# Antibody Fv substitutions at the surface of a bacterial YjzC family protein

The binder covers a surface of a bacterial YjzC family protein where short strands, rich in valine and threonine, meet loops bearing several prolines.

Target sequence: MGKAKAPTYKPGQKAPVSGQYAVVDSKGGKTGTEVTVTKGETLPPTPKSGQGFVLVDKTKHKSDE

Starting Fv sequence: VH: QVQLVQSGAEVKKPGASVKVSCKASGYTSNNLVINWVRQATGQGLEWMGWIVLIVDYPGYAQKFQGRVTMTRNTSISTAYMELSSLRSEDTAVYYCARLVFGATSGYLDYWGQGTTVTVSS VL: QSVLTQPPSVSAAPGQKVTISCSGSSSNIGSNDVSWYQQLPGTAPKLLIYDNNKRPSGIPDRFSGSKSGTSATLGITGLQTGDEADYYCGTLDDYYTGSIVFGGGTKLTVL

Co-folded model of the target and the binder:
């Protein structure tokens, strides 16, 4: 029946995969902000309480080019 | 060792803007979060906001929303804090500091030397 | 008014000990680890204690920290005249992600 939902990561957690992460609100809605994070780096604070991160693109980080 | 070096003292008139710089050196971290904290003479520490150095992604204290802009230039490892519409109560020493941030952890382990901003007519 | 409450001043003689309290709420100290900062006269703050009770390299063990419930305590033993400074507690605030709230500061006088 539908596909498995992508996991939501928290501020302060280590990024499991390099890529672009969308900032999402507490109900999973995208806020329009994306950040590029390298695997193993700590995900940054979010501007608002209850926000998290969803991986949206595994493409190369610009700094990797 | 990690160092944060700030720009020099500023004297401004009410209504002007000030932009303070903070240059980071001595480490190779790709995910730096730089915080800005100010302190008026004889007063305590007041958090203003943060910026992620390698990604232009700031968070601001609500008190400063609309007056503060935090930016960075990754090629020279430098963060900036600009405060507009200055008033006399903005007279303070402005510090940058590195945030170590985790699930429950949040602390400022290295501090810049401070930048004195004086707002007077 | 600061979000975290500290006594405005404490004093003791050289060689004595003092404690400095820091009182908050469930949304800050109750949920997040506490840090302490020392500010010597005319200088930037310096990290003294992090994650409630850990010391950075170079901080002697006569400085200690603890947390219980919504309160934290900085302990200083073997007081020296060089310890005369302002001391601040700080922690994250759950309602404003990435926000650090500070105590109002405590002036330590060593007499």
């Amino acid at each position: 029946m539908g596909k498995a939902k992508a996991p939501t990561y928290k501020p302060g957690q280590k990024a499991p995969v390099s890529g672009q992460y969308a900032v999402v609100d507490s109900k999973g809605g995208k806020t329009g902000t994306e950040v590029t994070v390298t695997k193993g780096e700590t995900l940054p604070p979010t501007p608002k309480s209850g926000q998290g991160f969803v991986l949206v693109d595994k493409t190369k980080h610009k700094s990797d080019e | 060792q990690v160092q944060l070096v700030q720009s020099g003292a500023e004297v401004k008139k009410p209504g002007a803007s000030v932009k303070v710089s903070c240059k980071a050196s001595g480490y190779t971290s790709n995910n730096l979060v730089i915080n800005w904290v100010r302190q008026a003479t004889g007063q305590g520490l007041e958090w203003m906001g943060w910026i992620v150095l390698i990604v232009d992604y700031p968070g601001y204290a609500q008190k400063f929303q609309g007056r503060v802009t935090m930016t960075r230039n990754t090629s020279i490892s430098t963060a900036y804090m600009e405060l507009s519409s200055l008033r006399s109560e903005d007279t303070a020493v402005y510090y940058c500091a590195r945030l170590v941030f985790g699930a429950t952890s949040g602390y400022l382990d290295y501090w810049g030397q401070g930048t004195t901003v004086t707002v007077s007519s | 008014q600061s979000v975290l409450t500290q006594p405005p001043s404490v004093s003791a003689a050289p060689g004595q000990k003092v404690t400095i309290s820091c009182s908050g709420s469930s949304s800050n100290i109750g949920s997040n680890d506490v840090s302490w900062y020392q500010q010597l006269p005319g200088t930037a703050p310096k990290l003294l204690i992090y994650d409630n009770n850990k010391r950075p390299s170079g901080i002697p063990d006569r400085f200690s920290g603890s947390k219980s419930g919504t309160s934290a305590t900085l302990g200083i033993t073997g007081l020296q005249t060089g310890d005369e400074a302002d001391y601040y507690c700080g922690t994250l605030d759950d309602y404003y992600t990435g926000s650090i709230v500070f105590g109002g500061g405590t002036k330590l006088t060593v007499l």

Binder residues are labelled HC (heavy chain) or LC (light chain), and unlabelled residues belong to the target. Numbering is sequential along each chain. All structures and binding effects are computed, so they are plausible estimates and not measurements. Each candidate is compared with the parent sequence, the best design at that point, and its substitutions are kept only where stated.

## The heavy-chain loops over the strands and prolines

The first candidate carries HC Y57M in CDR-H2, where the tyrosine lies against T33, V35, P44 and P47 and hydrogen-bonds to the P45 backbone. When this substitution is introduced, predicted binding improves greatly, and the candidate becomes the parent sequence. Methionine retains T33, P44 and P47 but loses V35 and the hydrogen bond. Its flexible, nonpolar side chain may fit beside the prolines more easily than a rigid ring.

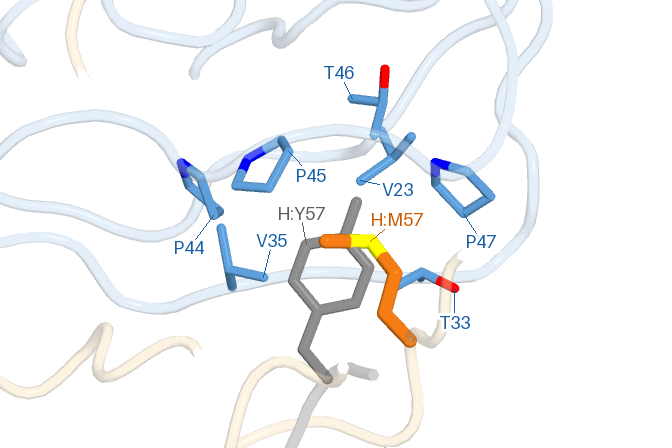
HC Y57M is shown near T33, P44 and P47, with the old side chain gray, the new one orange and target residues blue. The close-ups each come from a single predicted structure, whose polar contacts are dashed; some don't hold up in repeat predictions, and the text doesn't count them.

HC S29N alters a CDR-H1 serine that grazes E41. Calculations indicate that it is about neutral toward complex formation. Asparagine finds no lasting contact, suggesting that this marginal interaction contributes little here.

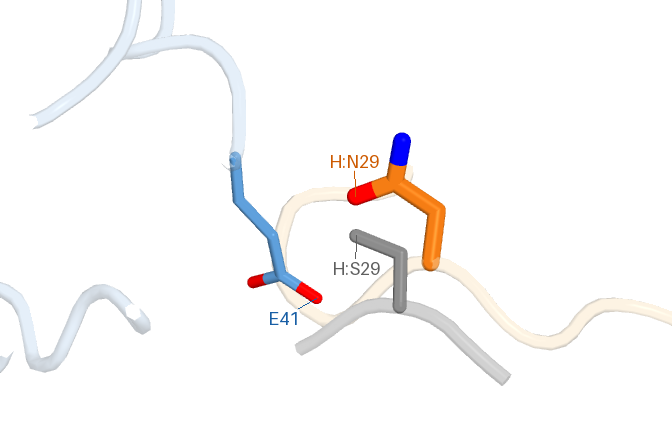
HC S29N is shown beside E41.

HC G102I adds a side chain to a CDR-H3 glycine that lightly touches G12 and T42. Set against the parent sequence, the variant is predicted to be a roughly equivalent binder. Isoleucine rests on T42, so there appears to be room for it, but the contact brings no evident benefit.

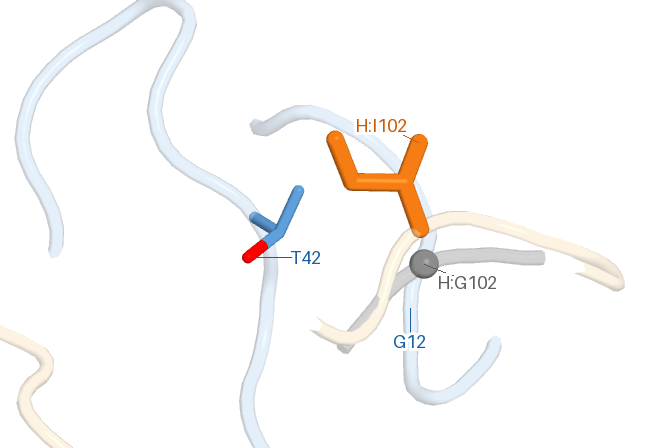
HC G102I is shown with G12 and T42.

HC N30T+M57Y changes a CDR-H1 asparagine that skims T38 and E41, along with the methionine on T33, P44 and P47. Modelled binding strength seems far lower than for the parent sequence. HC T30 grazes only E41, while HC Y57 regains V35 and its hydrogen bond to P45. Given the earlier comparison at HC 57, tyrosine is the likely cause, although the threonine may contribute.

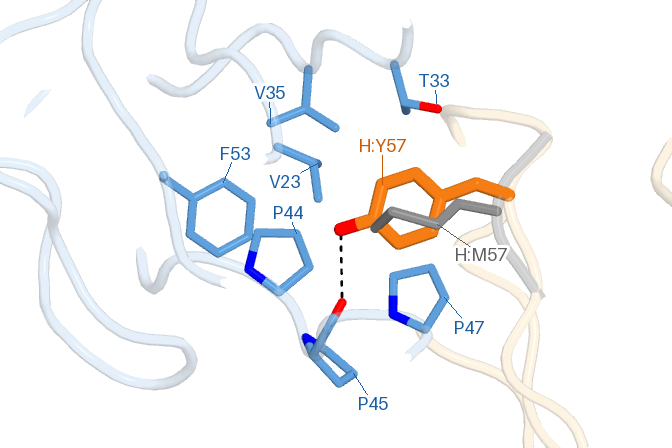
HC M57Y is shown among T33, V35, P44, P45 and P47.

HC M57I+G102Y replaces the same methionine and the glycine bordering G12 and T42. The computed effect on binding is strongly unfavorable. No reliable arrangement of the complex emerges, so contacts cannot explain the loss or assign it to either substitution.

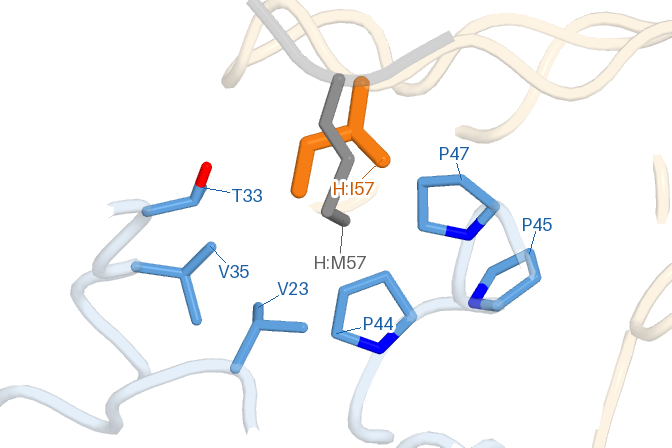
HC M57I is shown with T33, P44 and P47.

HC F101M+A103G alters CDR-H3, where phenylalanine covers P11, G12, P44 and P45 and alanine shares a backbone hydrogen bond with G12. When the pair enters the parent sequence, predicted binding declines. Methionine reaches only P11 and P45, and glycine merely brushes G12. Either the reduced packing or the missing hydrogen bond could be responsible.

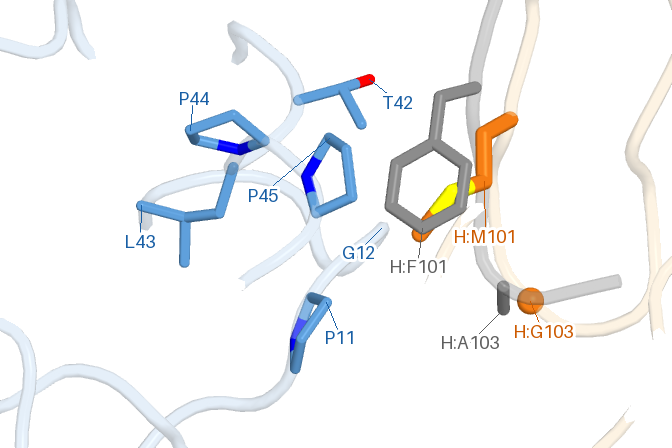
HC F101M+A103G is shown with P11, G12, P44 and P45.

HC V52H replaces a CDR-H2 valine that sits against P44. Calculations indicate that it favors complex formation, and it is carried forward. Histidine stays on P44, and HC L99 now meets P45. The flat imidazole may pair well with the proline ring, or subtly reposition the neighboring loops.

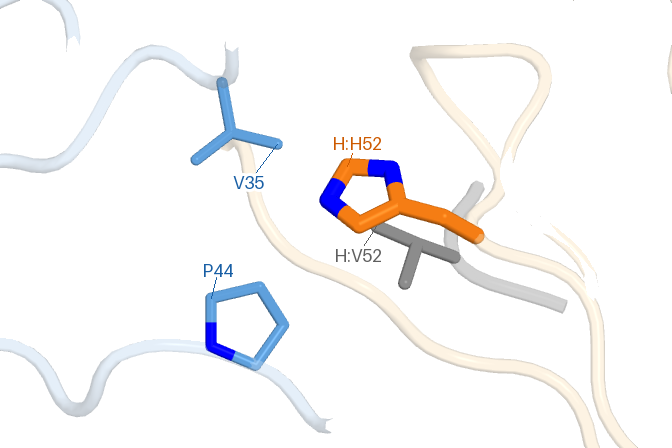
HC V52H is shown near V35 and P44.

## The CDR-L3 and CDR-H3 side of the site, and neighboring CDR-H2

HC H52R + LC Y95D exchanges the histidine on P44 and a CDR-L3 tyrosine that just reaches S49. Set against the parent sequence, this variant is predicted to be a much weaker binder. Its placement on the target is uncertain, leaving no contacts to interpret. Either new charge might be poorly accommodated.

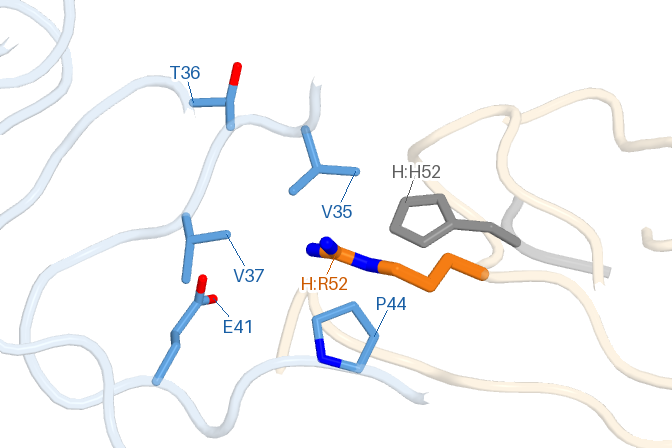
HC H52R is shown with V35, E41 and P44.

HC F101L + LC D93P replaces the phenylalanine over P11, G12, P44 and P45 and an aspartate without persistent target contact. Computed binding strength seems higher than for the parent sequence, and both substitutions are kept. Leucine gives up P44 but preserves the other packing and a backbone hydrogen bond to T42, while LC P93 makes no lasting contact. Elsewhere, HC S29 bonds to E41 and LC Y96 settles against K10 and P11. Leucine may fit more compactly, or proline may brace CDR-L3, but their contributions are not separated.

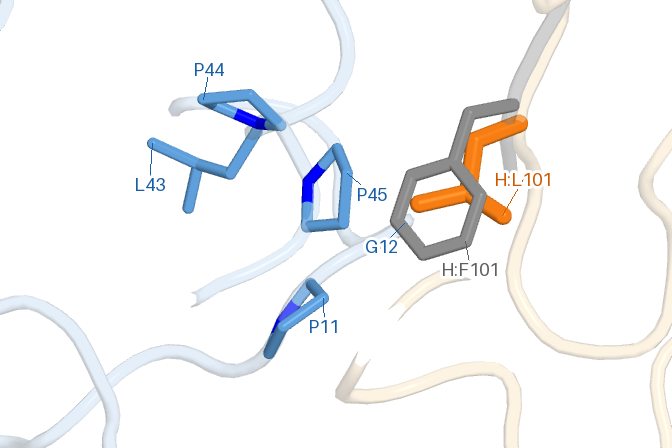
HC F101L is shown with P11, G12, P44 and P45.

HC A103G now appears alone, in a parent sequence whose alanine only grazes G12. Essentially no effect on binding is predicted. Glycine forms a backbone hydrogen bond with G12, perhaps offset by greater loop flexibility. This hints that methionine caused the decline with HC F101M+A103G, although the background differs.

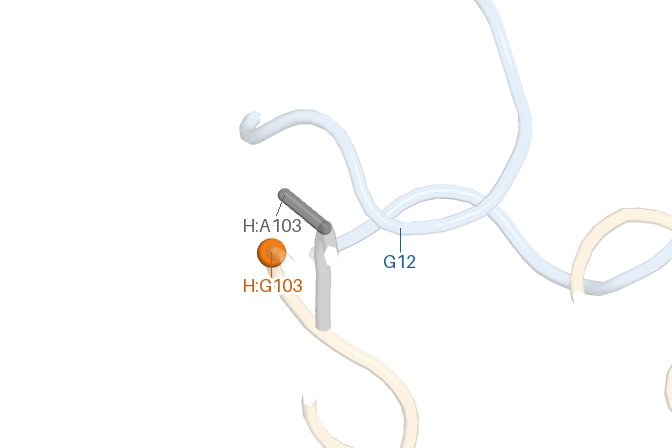
HC A103G is shown beside G12.

HC V55Y enlarges a CDR-H2 valine lying loosely along T33, E34 and V35. When it is introduced, predicted binding declines. Tyrosine lies against V35 and T36 and hydrogen-bonds to the T36 backbone and side chain. HC N31 also gains a bond to T42, and HC M57 reaches V35. These added contacts do not explain the loss.

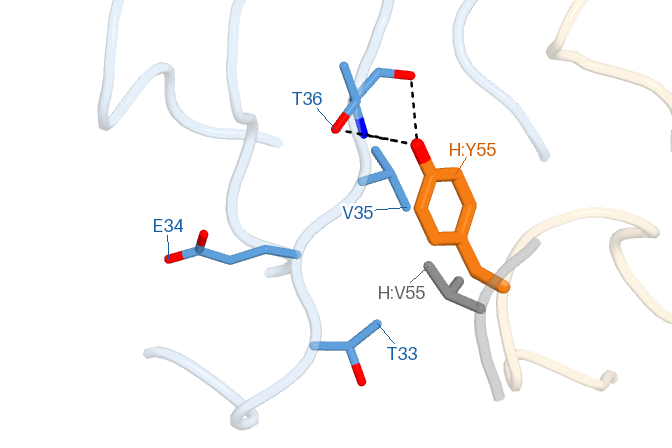
HC V55Y is shown along T33, E34, V35 and T36.

HC G59Y replaces a CDR-H2 glycine at the edge of P47. Calculations indicate little change in complex formation. Tyrosine presses against P47, but HC W50 loses that proline and LC Y96 loses K10, so gains and losses may cancel.

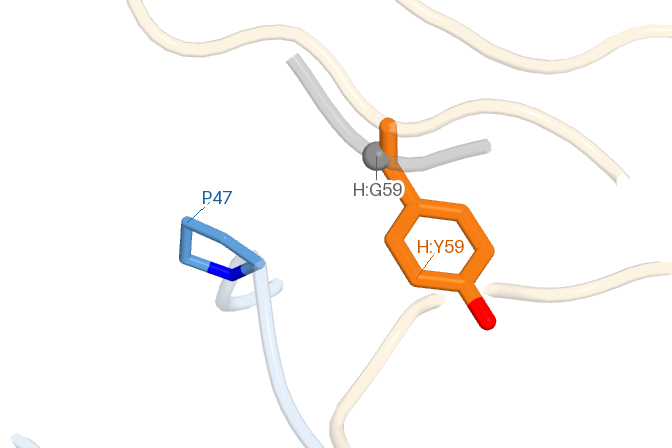
HC G59Y is shown beside P47.

LC Y96I changes a tyrosine that contacts K10, P11 and G50 and hydrogen-bonds to T46 through its backbone. The variant is expected to bind about as well as the parent sequence. Isoleucine keeps P11 and the bonds to T46, which suggests that these matter more than the ring's reach to K10 and G50.

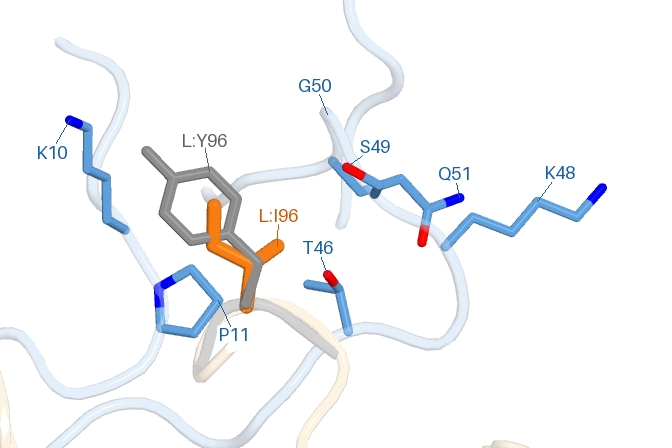
LC Y96I is shown with K10, P11, T46 and G50.

## The heavy-chain residues surrounding P44 and P45

HC M57Y+L101Y replaces the methionine on T33, P44 and P47 and the leucine on P11, G12 and P45. Predicted binding strength seems far below that of the parent sequence. HC Y57 adds V23, V35 and a bond to the P45 backbone, while HC Y101 adds P44 but loses the backbone bond to T42. HC V55 gains V35, and LC Y96 loses K10. The result again fits a penalty for tyrosine at HC 57, possibly compounded by bulk at HC 101.

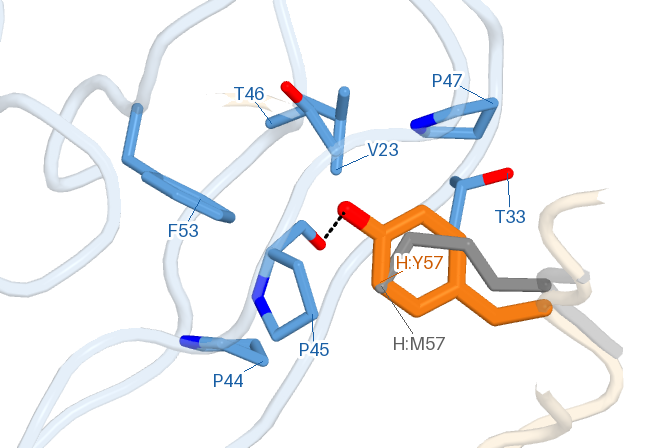
HC M57Y is shown with V23, T33, P44, P45 and P47.

HC N31D alters a CDR-H1 asparagine that rests on P44 and hydrogen-bonds to E41 and the T36 backbone. Its computed effect on binding is strongly unfavorable. Aspartate loses these contacts and only skims T42, and HC L101 loses its bond to T42, although HC V55 gains V35. The likely reason is that a carboxylate cannot donate hydrogen bonds as the amide does, and is repelled by E41.

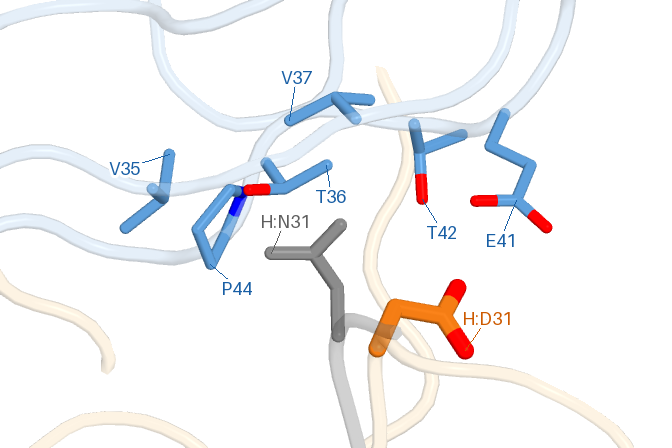
HC N31D is shown with T36, E41, T42 and P44.

HC V33F+W50Y changes a CDR-H1 valine on P45 and a CDR-H2 tryptophan spanning P45, T46 and P47. When both are introduced, predicted binding falls sharply. Phenylalanine contacts P44 and P45, whereas tyrosine retains only P45. HC N31 and HC H52 leave P44, with the former moving onto T42, and HC M57 trades T33 for V35, which HC V55 also meets. Phenylalanine may crowd its neighbors, or tyrosine may be too small to replace the indole.

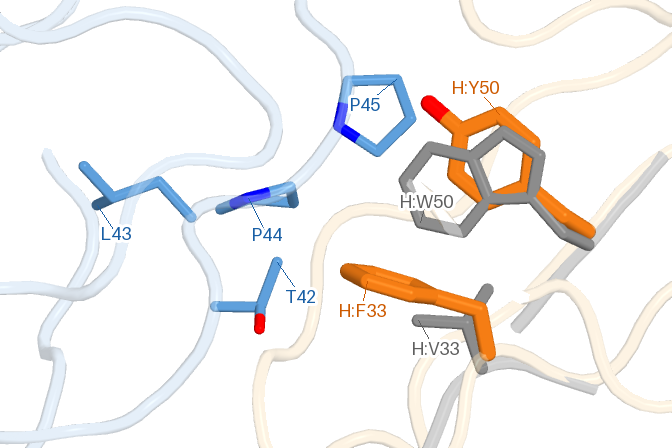
HC V33F+W50Y is shown near T42, P44 and P45, with the old binder overlaid on the new pose.

HC L101W replaces the leucine that contacts P11, G12 and P45 and bonds to T42 through its backbone. Calculations indicate that it disfavors complex formation. Tryptophan adds P44 but loses the T42 bond, as tyrosine does in HC M57Y+L101Y. Since phenylalanine can keep that bond, the larger aromatics may displace the loop backbone.

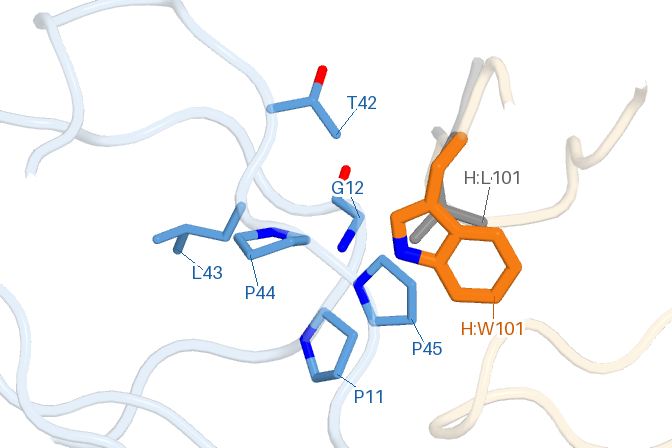
HC L101W is shown with P11, G12, T42, P44 and P45.

## The interface as a whole

The highest-ranked design carries HC V52H+Y57M+F101L + LC D93P. It is predicted to bind far better than the starting Fv, with a confidently modelled interface.

Its sequence: VH: QVQLVQSGAEVKKPGASVKVSCKASGYTSNNLVINWVRQATGQGLEWMGWIHLIVDMPGYAQKFQGRVTMTRNTSISTAYMELSSLRSEDTAVYYCARLVLGATSGYLDYWGQGTTVTVSS VL: QSVLTQPPSVSAAPGQKVTISCSGSSSNIGSNDVSWYQQLPGTAPKLLIYDNNKRPSGIPDRFSGSKSGTSATLGITGLQTGDEADYYCGTLPDYYTGSIVFGGGTKLTVL

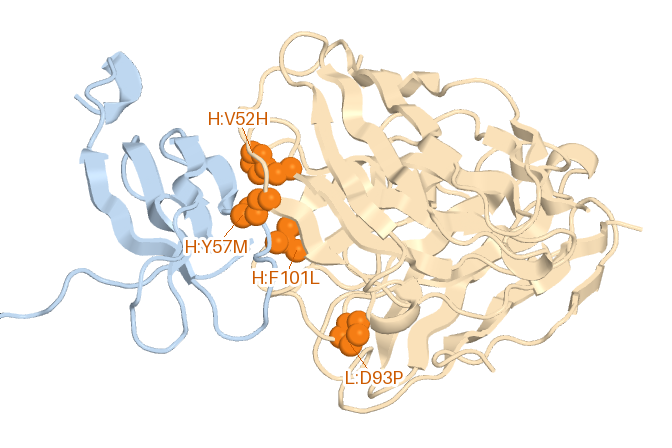
The whole complex is shown with the target pale blue, the binder pale orange and side chains that differ from the start as orange spheres.

The predictions favor close packing around P11, P44, P45 and P47. The clearest preferences are flexible methionine over tyrosine at HC 57, histidine over valine at HC 52, and a neutral hydrogen-bond donor at HC 31 beside E41. They also favor retaining small HC V33 together with broad HC W50, and leucine at HC 101 together with LC P93. LC 96 accepts tyrosine or isoleucine, both of which contact P11 and hold T46 through the backbone.

The modelled results argue against aspartate at HC 31, tyrosine at HC 55 or HC 57, and tryptophan at HC 101, and against the pairs HC H52R + LC Y95D and HC M57I+G102Y. On this surface they favor side chains that fit without disturbing their neighbors over bulk that simply adds contacts.